Nanobody variants against a Death-on-curing family protein

The target is a bacterial Death-on-curing family protein, and the binder is a nanobody. All structures and binding effects here are predicted by computation, and none has been measured.

Target sequence: MSRDYLTTADVLGLHAILLERYGGASGIRDMGAVESSVYRPQCGYYADIVEEACALMESLLINQPFVDGNKRTAFAAFDVFLRINGKHLKMDSVRLYTLLMHWIGLPPSMRLQNMIHDIRPCVSE

Starting design: QLQLVESGGGLVQAGGSMRLSCAASRNTFLYVTGWHRQAPGKQRELVAKIELDFPDYADSVKGRFTISRDNTKNTVYLQMNSLKVEDTAVYYCAARRLGSTPQYWGQGTQVTVSS

Predicted complex (target, then binder):
């Protein structure tokens, strides 16, 4: 089954929707960072959808391409990417927030591998 | 190209209920998907839309209509309760991908509410 990847326009649209619903300052700090984050899962380096999804989320979390709403947009992009490809994350929102704060604090060399390890058992069909 | 096919329309008595379905040729979760209607001699109007998991409704249908999504069936539903004669129209499914301009339309399904 072919993979549906998010586009730059998709991520910008997600960000706008989330700002409308949850508030926050509008604006894009770095459009190139949005573009590079969107490309990362498509680069051919990753073995499966979980790795691709985590790469997308990490890039948005770390690159912080928006003035506001970067964490929420990163989670939304990750979740939407899984769902449009027929997968579901089985994890409550409180645990997700706790993991996000933990991942941000990890050294860059360890972060993605730890995200993949934490997420993989919680992804189902 | 996204294809949309509506079903579920027909004749119903006032006060009754009806569910419309919009089957899409692919997953529409990244689409703003919804329902518009056009009564004879009137302009087409937005009835309900769903963006991700966020529904929005026209004031005239709030509390009576519910939009929902089943991504496993690539289908968006419009549950219409407490139907009024004024709800009589052709109902169209519409979808537009987030951050994109082109809007895709179904062919429409007739809903007729009789007194």
């Amino acid at each position: 089954m072919s993979r549906d990847y998010l586009t730059t326009a998709d991520v910008l649209g997600l960000h706008a929707i989330l700002l409308e619903r949850y508030g926050g300052a509008s604006g894009i700090r770095d459009m190139g960072a949005v573009e590079s984050s969107v490309y990362r899962p498509q680069c051919g380096y990753y073995a499966d959808i979980v790795e691709e999804a985590c790469a997308l989320m990490e890039s948005l979390l770390i690159n912080q391409p928006f003035v506001d709403g970067n964490k929420r947009t990163a989670f939304a992009a990750f979740d939407v990417f899984l769902r449009i490809n027929g997968k579901h994350l089985k994890m409550d929102s409180v645990r997700l927030y706790t993991l996000l704060m933990h991942w941000i604090g990890l050294p860059p060399s360890m972060r993605l591998q730890n995200m993949i390890h934490d997420i993989r058992p919680c992804v189902s069909e | 190209q996204l294809q949309l096919v509506e079903s579920g329309g027909g004749l119903v008595q006032a006060g009754g209920s009806m569910r419309l379905s919009c089957a899409a040729s692919r997953n529409t979760f990244l689409y703003v998907t919804g329902w518009h209607r056009q009564a004879p001699g009137k302009q087409r109007e937005l009835v309900a839309k769903i963006e991700l998991d966020f529904p929005d409704y026209a004031d005239s249908v709030k509390g009576r209509f519910t939009i929902s999504r089943d991504n496993t069936k690539n289908t968006v539903y419009l549950q219409m309760n407490s139907l009024k004669v004024e709800d009589t129209a052709v109902y169209y499914c519409a979808a537009r991908r987030l951050g994109s301009t082109p809007q895709y339309w179904g062919q429409g399904t007739q809903v007729t509410v009789s007194s």

Numbering runs sequentially along each chain, not by an antibody scheme. The nanobody sits on a mostly helical surface. In CDR1, F29 and L30 cover target V80 and I84. L52 and F54 in CDR2, with L98 in CDR3, lie along target L14, I17 and Y22. Salt bridges link binder E51 and D56 to target R21, binder D53 to target R83, and binder R97 to target D10.

E51D on the target: probable severe impairment. E51 rests against target I17 and pairs with R21, close to the like-charged E20. The variant has no reliable pose, but since aspartate keeps the charge, the shorter side chain is a plausible cause.

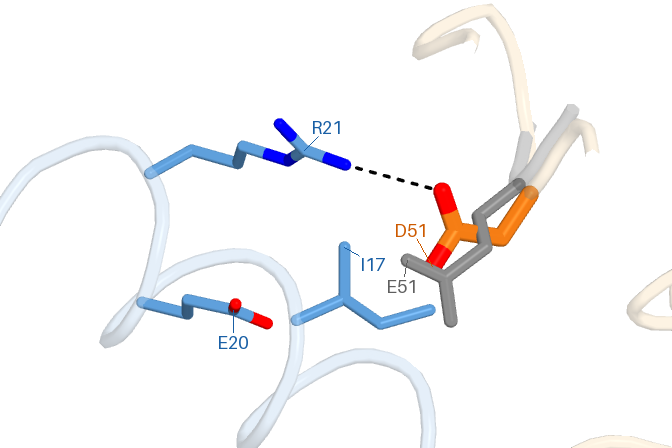
E51D beside target I17, E20 and R21, with the old side chain gray, the new one orange and target residues blue. Throughout, dashed lines are the polar contacts of just the one model drawn; the discussion ignores those that don't recur across predictions.

The predicted outcome of L30E is a large loss of binding. L30 sits among target L6, D10, V80 and I84, and with glutamate the binder cannot be placed with confidence. A mostly nonpolar patch edged by an acid probably has no use for another negative charge.

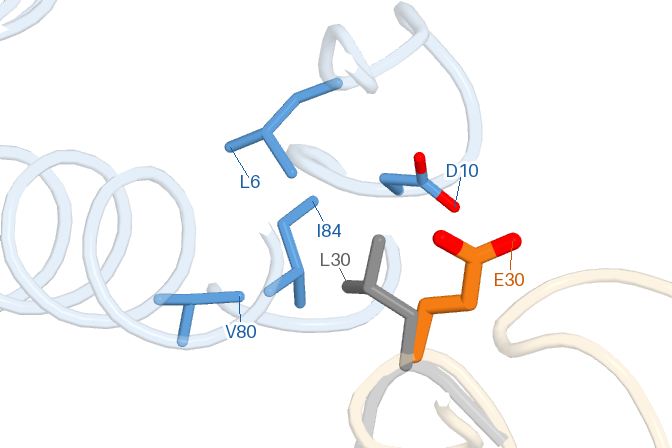
L30E laid onto the earlier pose, with target L6, D10, V80 and I84.

With L30I, the modelled association seems to improve greatly. Isoleucine meets the same target residues as leucine, and binder R97 gains a salt bridge to target D4. Branching nearer the backbone may fit the patch better, though the contacts hardly explain so large a gain. This becomes the working design.

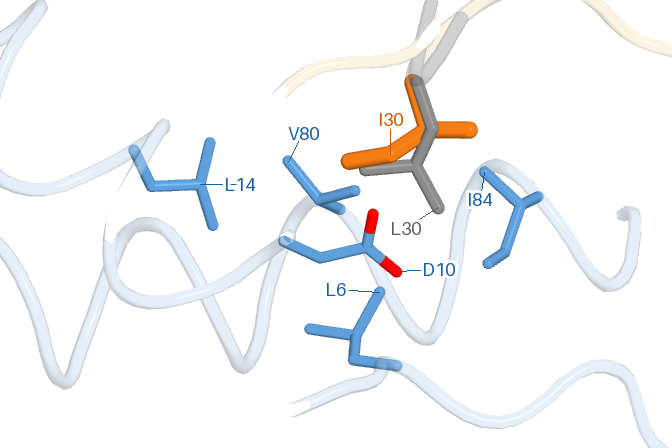
L30I with target L6, D10, L14, V80 and I84.

Predicted affinity for the L52D variant goes down sharply. L52 leans on target L14, while the aspartate variant finds no dependable placement. Putting a carboxylate against leucine likely costs hydration and returns little.

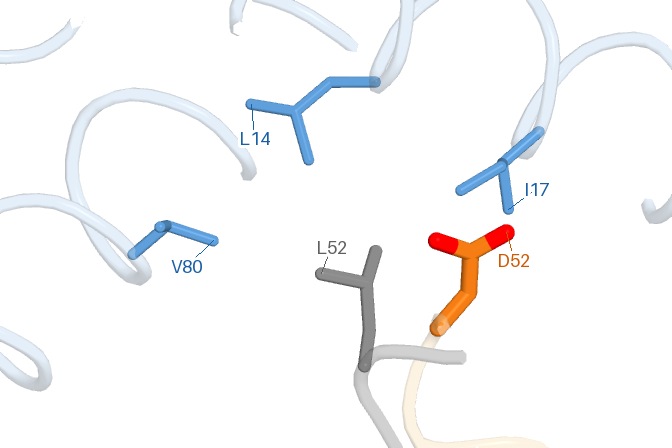
L52D laid onto the earlier pose, with target L14, I17 and V80.

Once F29K and E51Y are introduced, the binder is expected to bind far more loosely. Lysine gives up the ring's packing against target V80, R83 and I84 and brings a positive charge near R83. Tyrosine trades the salt bridge with target R21 for contact with G13, L14 and I17. The pose shifts, breaking the salt bridges of binder D53 and D56 and a hydrogen bond from binder N27 to the target R83 backbone. Either mutation could be responsible.

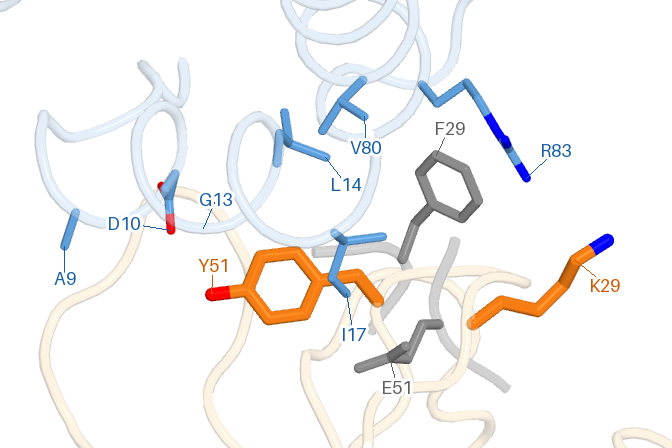
F29K and E51Y with target G13, L14, I17, V80 and R83.

L98N on the target: probable major impairment. In the working design, L98 covers target L14 and I17, whereas asparagine only grazes A9 and D10. Binder I30 picks up target L14, but that apparently cannot replace the hydrophobic cover from CDR3.

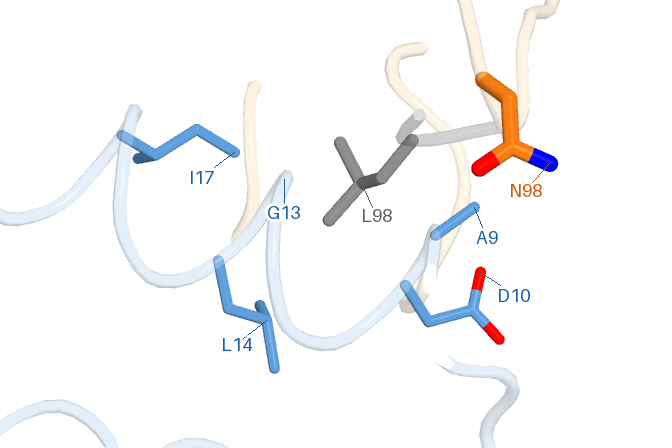
L98N with target A9, D10, G13, L14 and I17.

The computed outcome of I30T is a loss of binding. Threonine keeps target D10 and I84 but lets go of L6 and V80. Binder N27 also loses its hydrogen bond, and binder R97 its bridge to target D4. Threonine branches as isoleucine does, so nonpolar bulk seems to matter as well as shape.

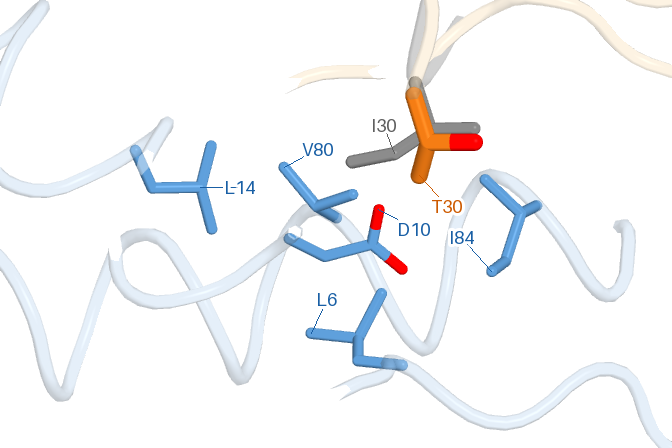
I30T with target L6, D10, L14, V80 and I84.

With D53N and D56S, the predicted association seems to hold. Their salt bridges to target R83 and R21 disappear, as does the one from binder E51 to target R21. In exchange, position 53 no longer holds a negative charge near target D79, and binder I30 reaches target L14. These bridges may be worth little, or the changes may cancel. Neither mutation is kept.

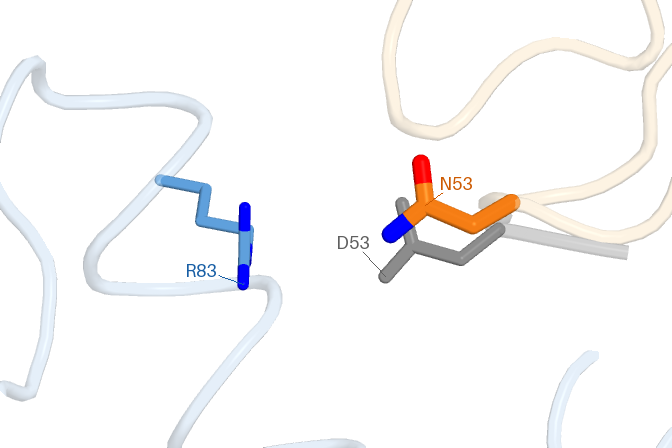
D53N with target R83.

Predicted affinity for the F29Y and T33V variant goes up. Tyrosine stays against target V80 and R83 but leaves I84, and position 33 has no stable contact before or after. Binder I30 gains target L14, while binder N27 and D53 lose their polar links to target R83. The contacts do not clearly explain the gain or assign it to either mutation. Both enter the working design.

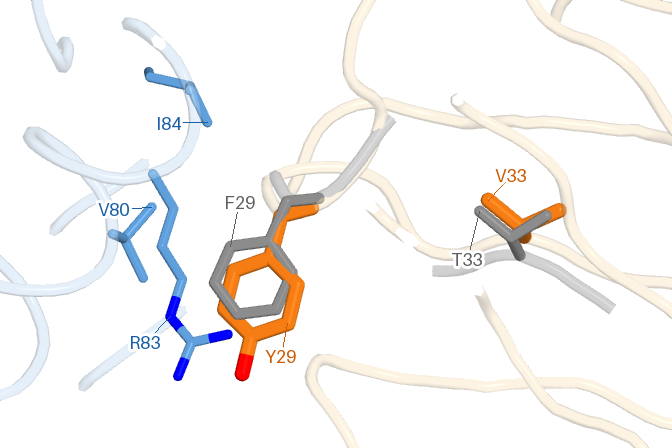
F29Y and T33V with target V80, R83 and I84.

Once N27V and D56E are made, the binder is predicted to bind more loosely. Valine loses the contact that N27 makes with target I84. Glutamate at 56 sits near target E20 instead of pairing with R21, which may turn an attraction into a repulsion. Binder D53 regains target R83, but binder R26 loses a salt bridge to target D4 and binder I30 leaves target L14. The two mutations' effects cannot be separated.

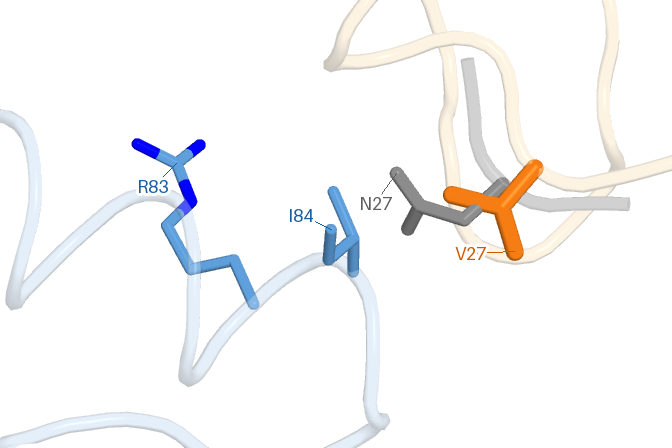
N27V with target R83 and I84.

R97H on the target: probable impairment. R97 bridges target D4 and D10 and hydrogen-bonds to the backbone of Y5. Histidine, shorter and mostly neutral, sustains none of this. The binder shifts, with its L52 moving onto target I17 and L18 and its Y29 coming off target V80 and R83, suggesting that the arginine helps set the pose.

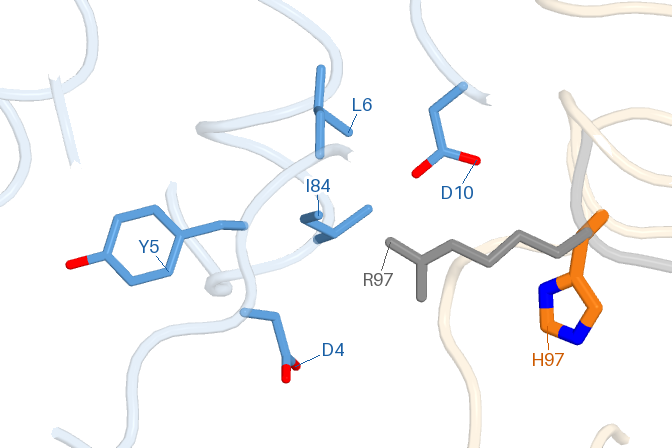
R97H with target D4, Y5, L6 and D10.

The expected outcome of I30N with R97K is a large loss of binding. I30 touches target L6, D10, L14, V80 and I84, of which asparagine retains only I84. Lysine still pairs with target D10 but misses D4 and the Y5 backbone. Both mutations plausibly contribute, since each thins the contacts at a sensitive position.

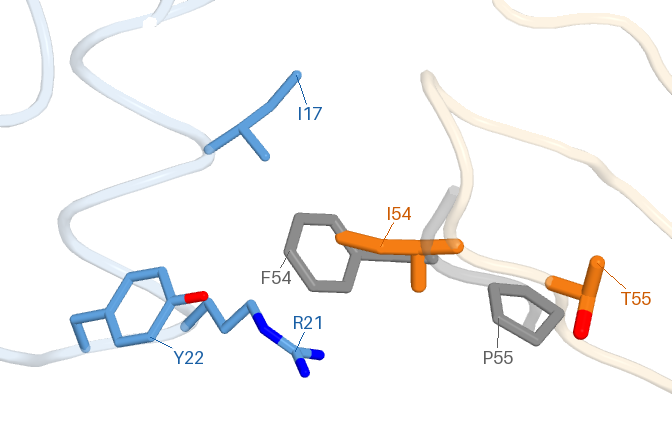
F54I and P55T with target I17, R21 and Y22.



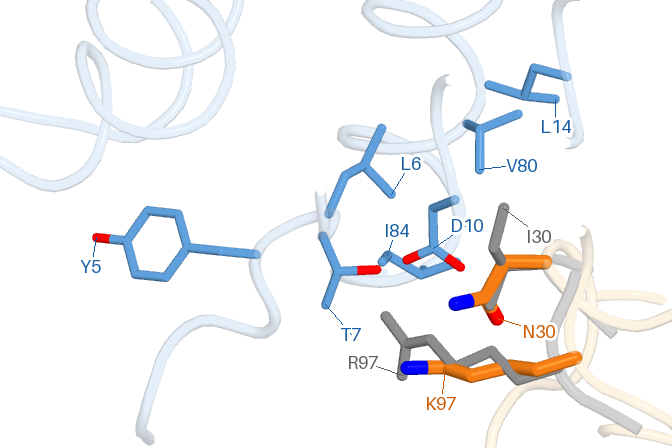
I30N and R97K with target Y5, L6, D10, L14, V80 and I84.

Just ahead of that last pair in the series, and from the same working design, comes F54I with P55T, for which the modelled association seems to deteriorate. F54 spans target I17, R21 and Y22, while isoleucine reaches only R21. Threonine loses the faint touch of proline on target R21. The missing aromatic surface is a likely cause.

Predicted affinity for P55T alone goes up. Threonine, like proline, only brushes target R21, so any benefit is probably indirect, perhaps through a freer CDR2 backbone. Binder E51 now rests against target R21 and binder N27 recovers its hydrogen bond to target R83, although binder K49 nears the like-charged R21 and binder I30 leaves target L14. P55T joins the working design, and the result points to F54I as the liability when the two are combined.

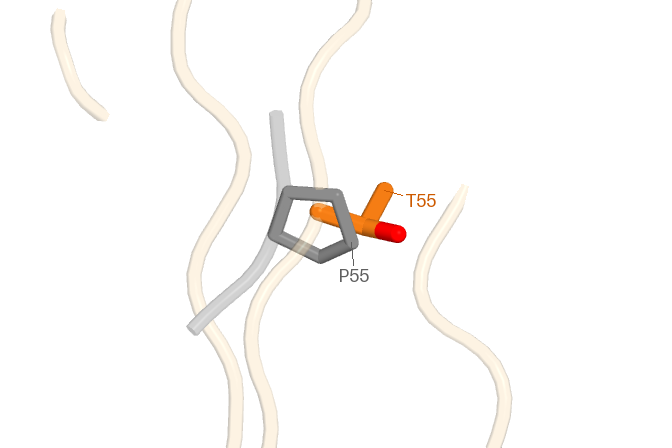
P55T, with no target residue near enough to draw.

Once F54D and R96S are introduced, the binder is expected to bind much more loosely, and no trustworthy pose emerges. R96 has no lasting target contact, whereas F54 covers target I17, R21 and Y22. Replacing that ring with a small acid is the likelier cause, though R96S may contribute.

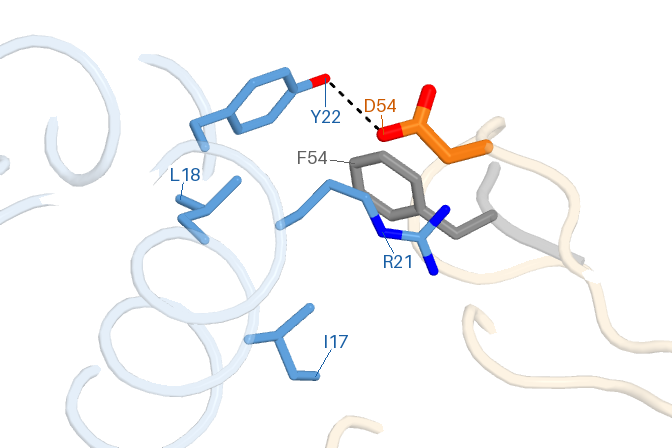
F54D with target I17, L18, R21 and Y22.

E51D with F54Q on the target: probable severe impairment. Aspartate keeps a salt bridge to target R21 and adds a backbone hydrogen bond with it, but loses the packing against I17 and R21. Glutamine touches only target R21, and binder D56 loses its bridge. Polar links to that arginine appear unable to make up for lost packing.

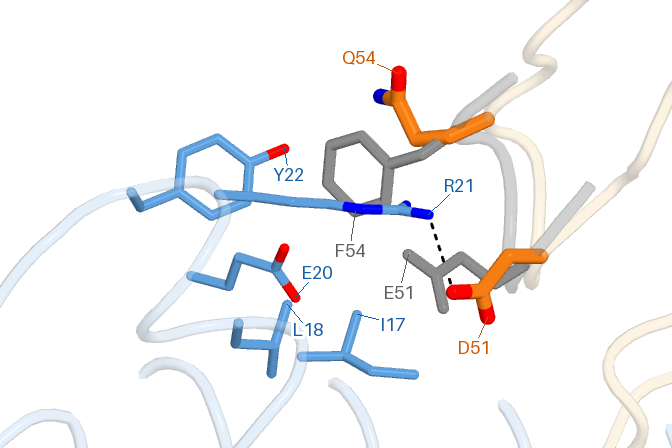
E51D and F54Q with target I17, L18, E20, R21 and Y22.

The best design overall carries F29Y, L30I, T33V and P55T. Its interface is modelled with confidence, and its predicted binding is far better than that of the starting design.

Final design: QLQLVESGGGLVQAGGSMRLSCAASRNTYIYVVGWHRQAPGKQRELVAKIELDFTDYADSVKGRFTISRDNTKNTVYLQMNSLKVEDTAVYYCAARRLGSTPQYWGQGTQVTVSS

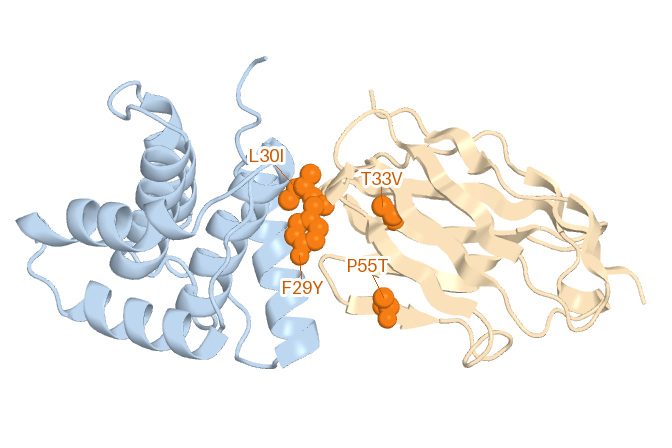
The final complex, with the target pale blue, the binder pale orange and side chains that differ from the start as orange spheres.

Against this target, the predictions favor close nonpolar cover of the helices. On the binder, that means isoleucine at 30 and an aromatic ring at 29 near target V80, leucines at 52 and 98 around target L14, and phenylalanine at 54 across target I17, R21 and Y22. They also favor long charged side chains at two positions: arginine at 97 facing target D10, and glutamate at 51 lying along target I17 and R21. Threonine is preferred to proline at 55, while the acids at 53 and 56 can be neutralized together at little predicted cost. The changes to avoid are polar or charged residues at binder positions 30, 52, 54 and 98, shorter side chains at 51 and 97, and probably new like charges beside target R83 or E20.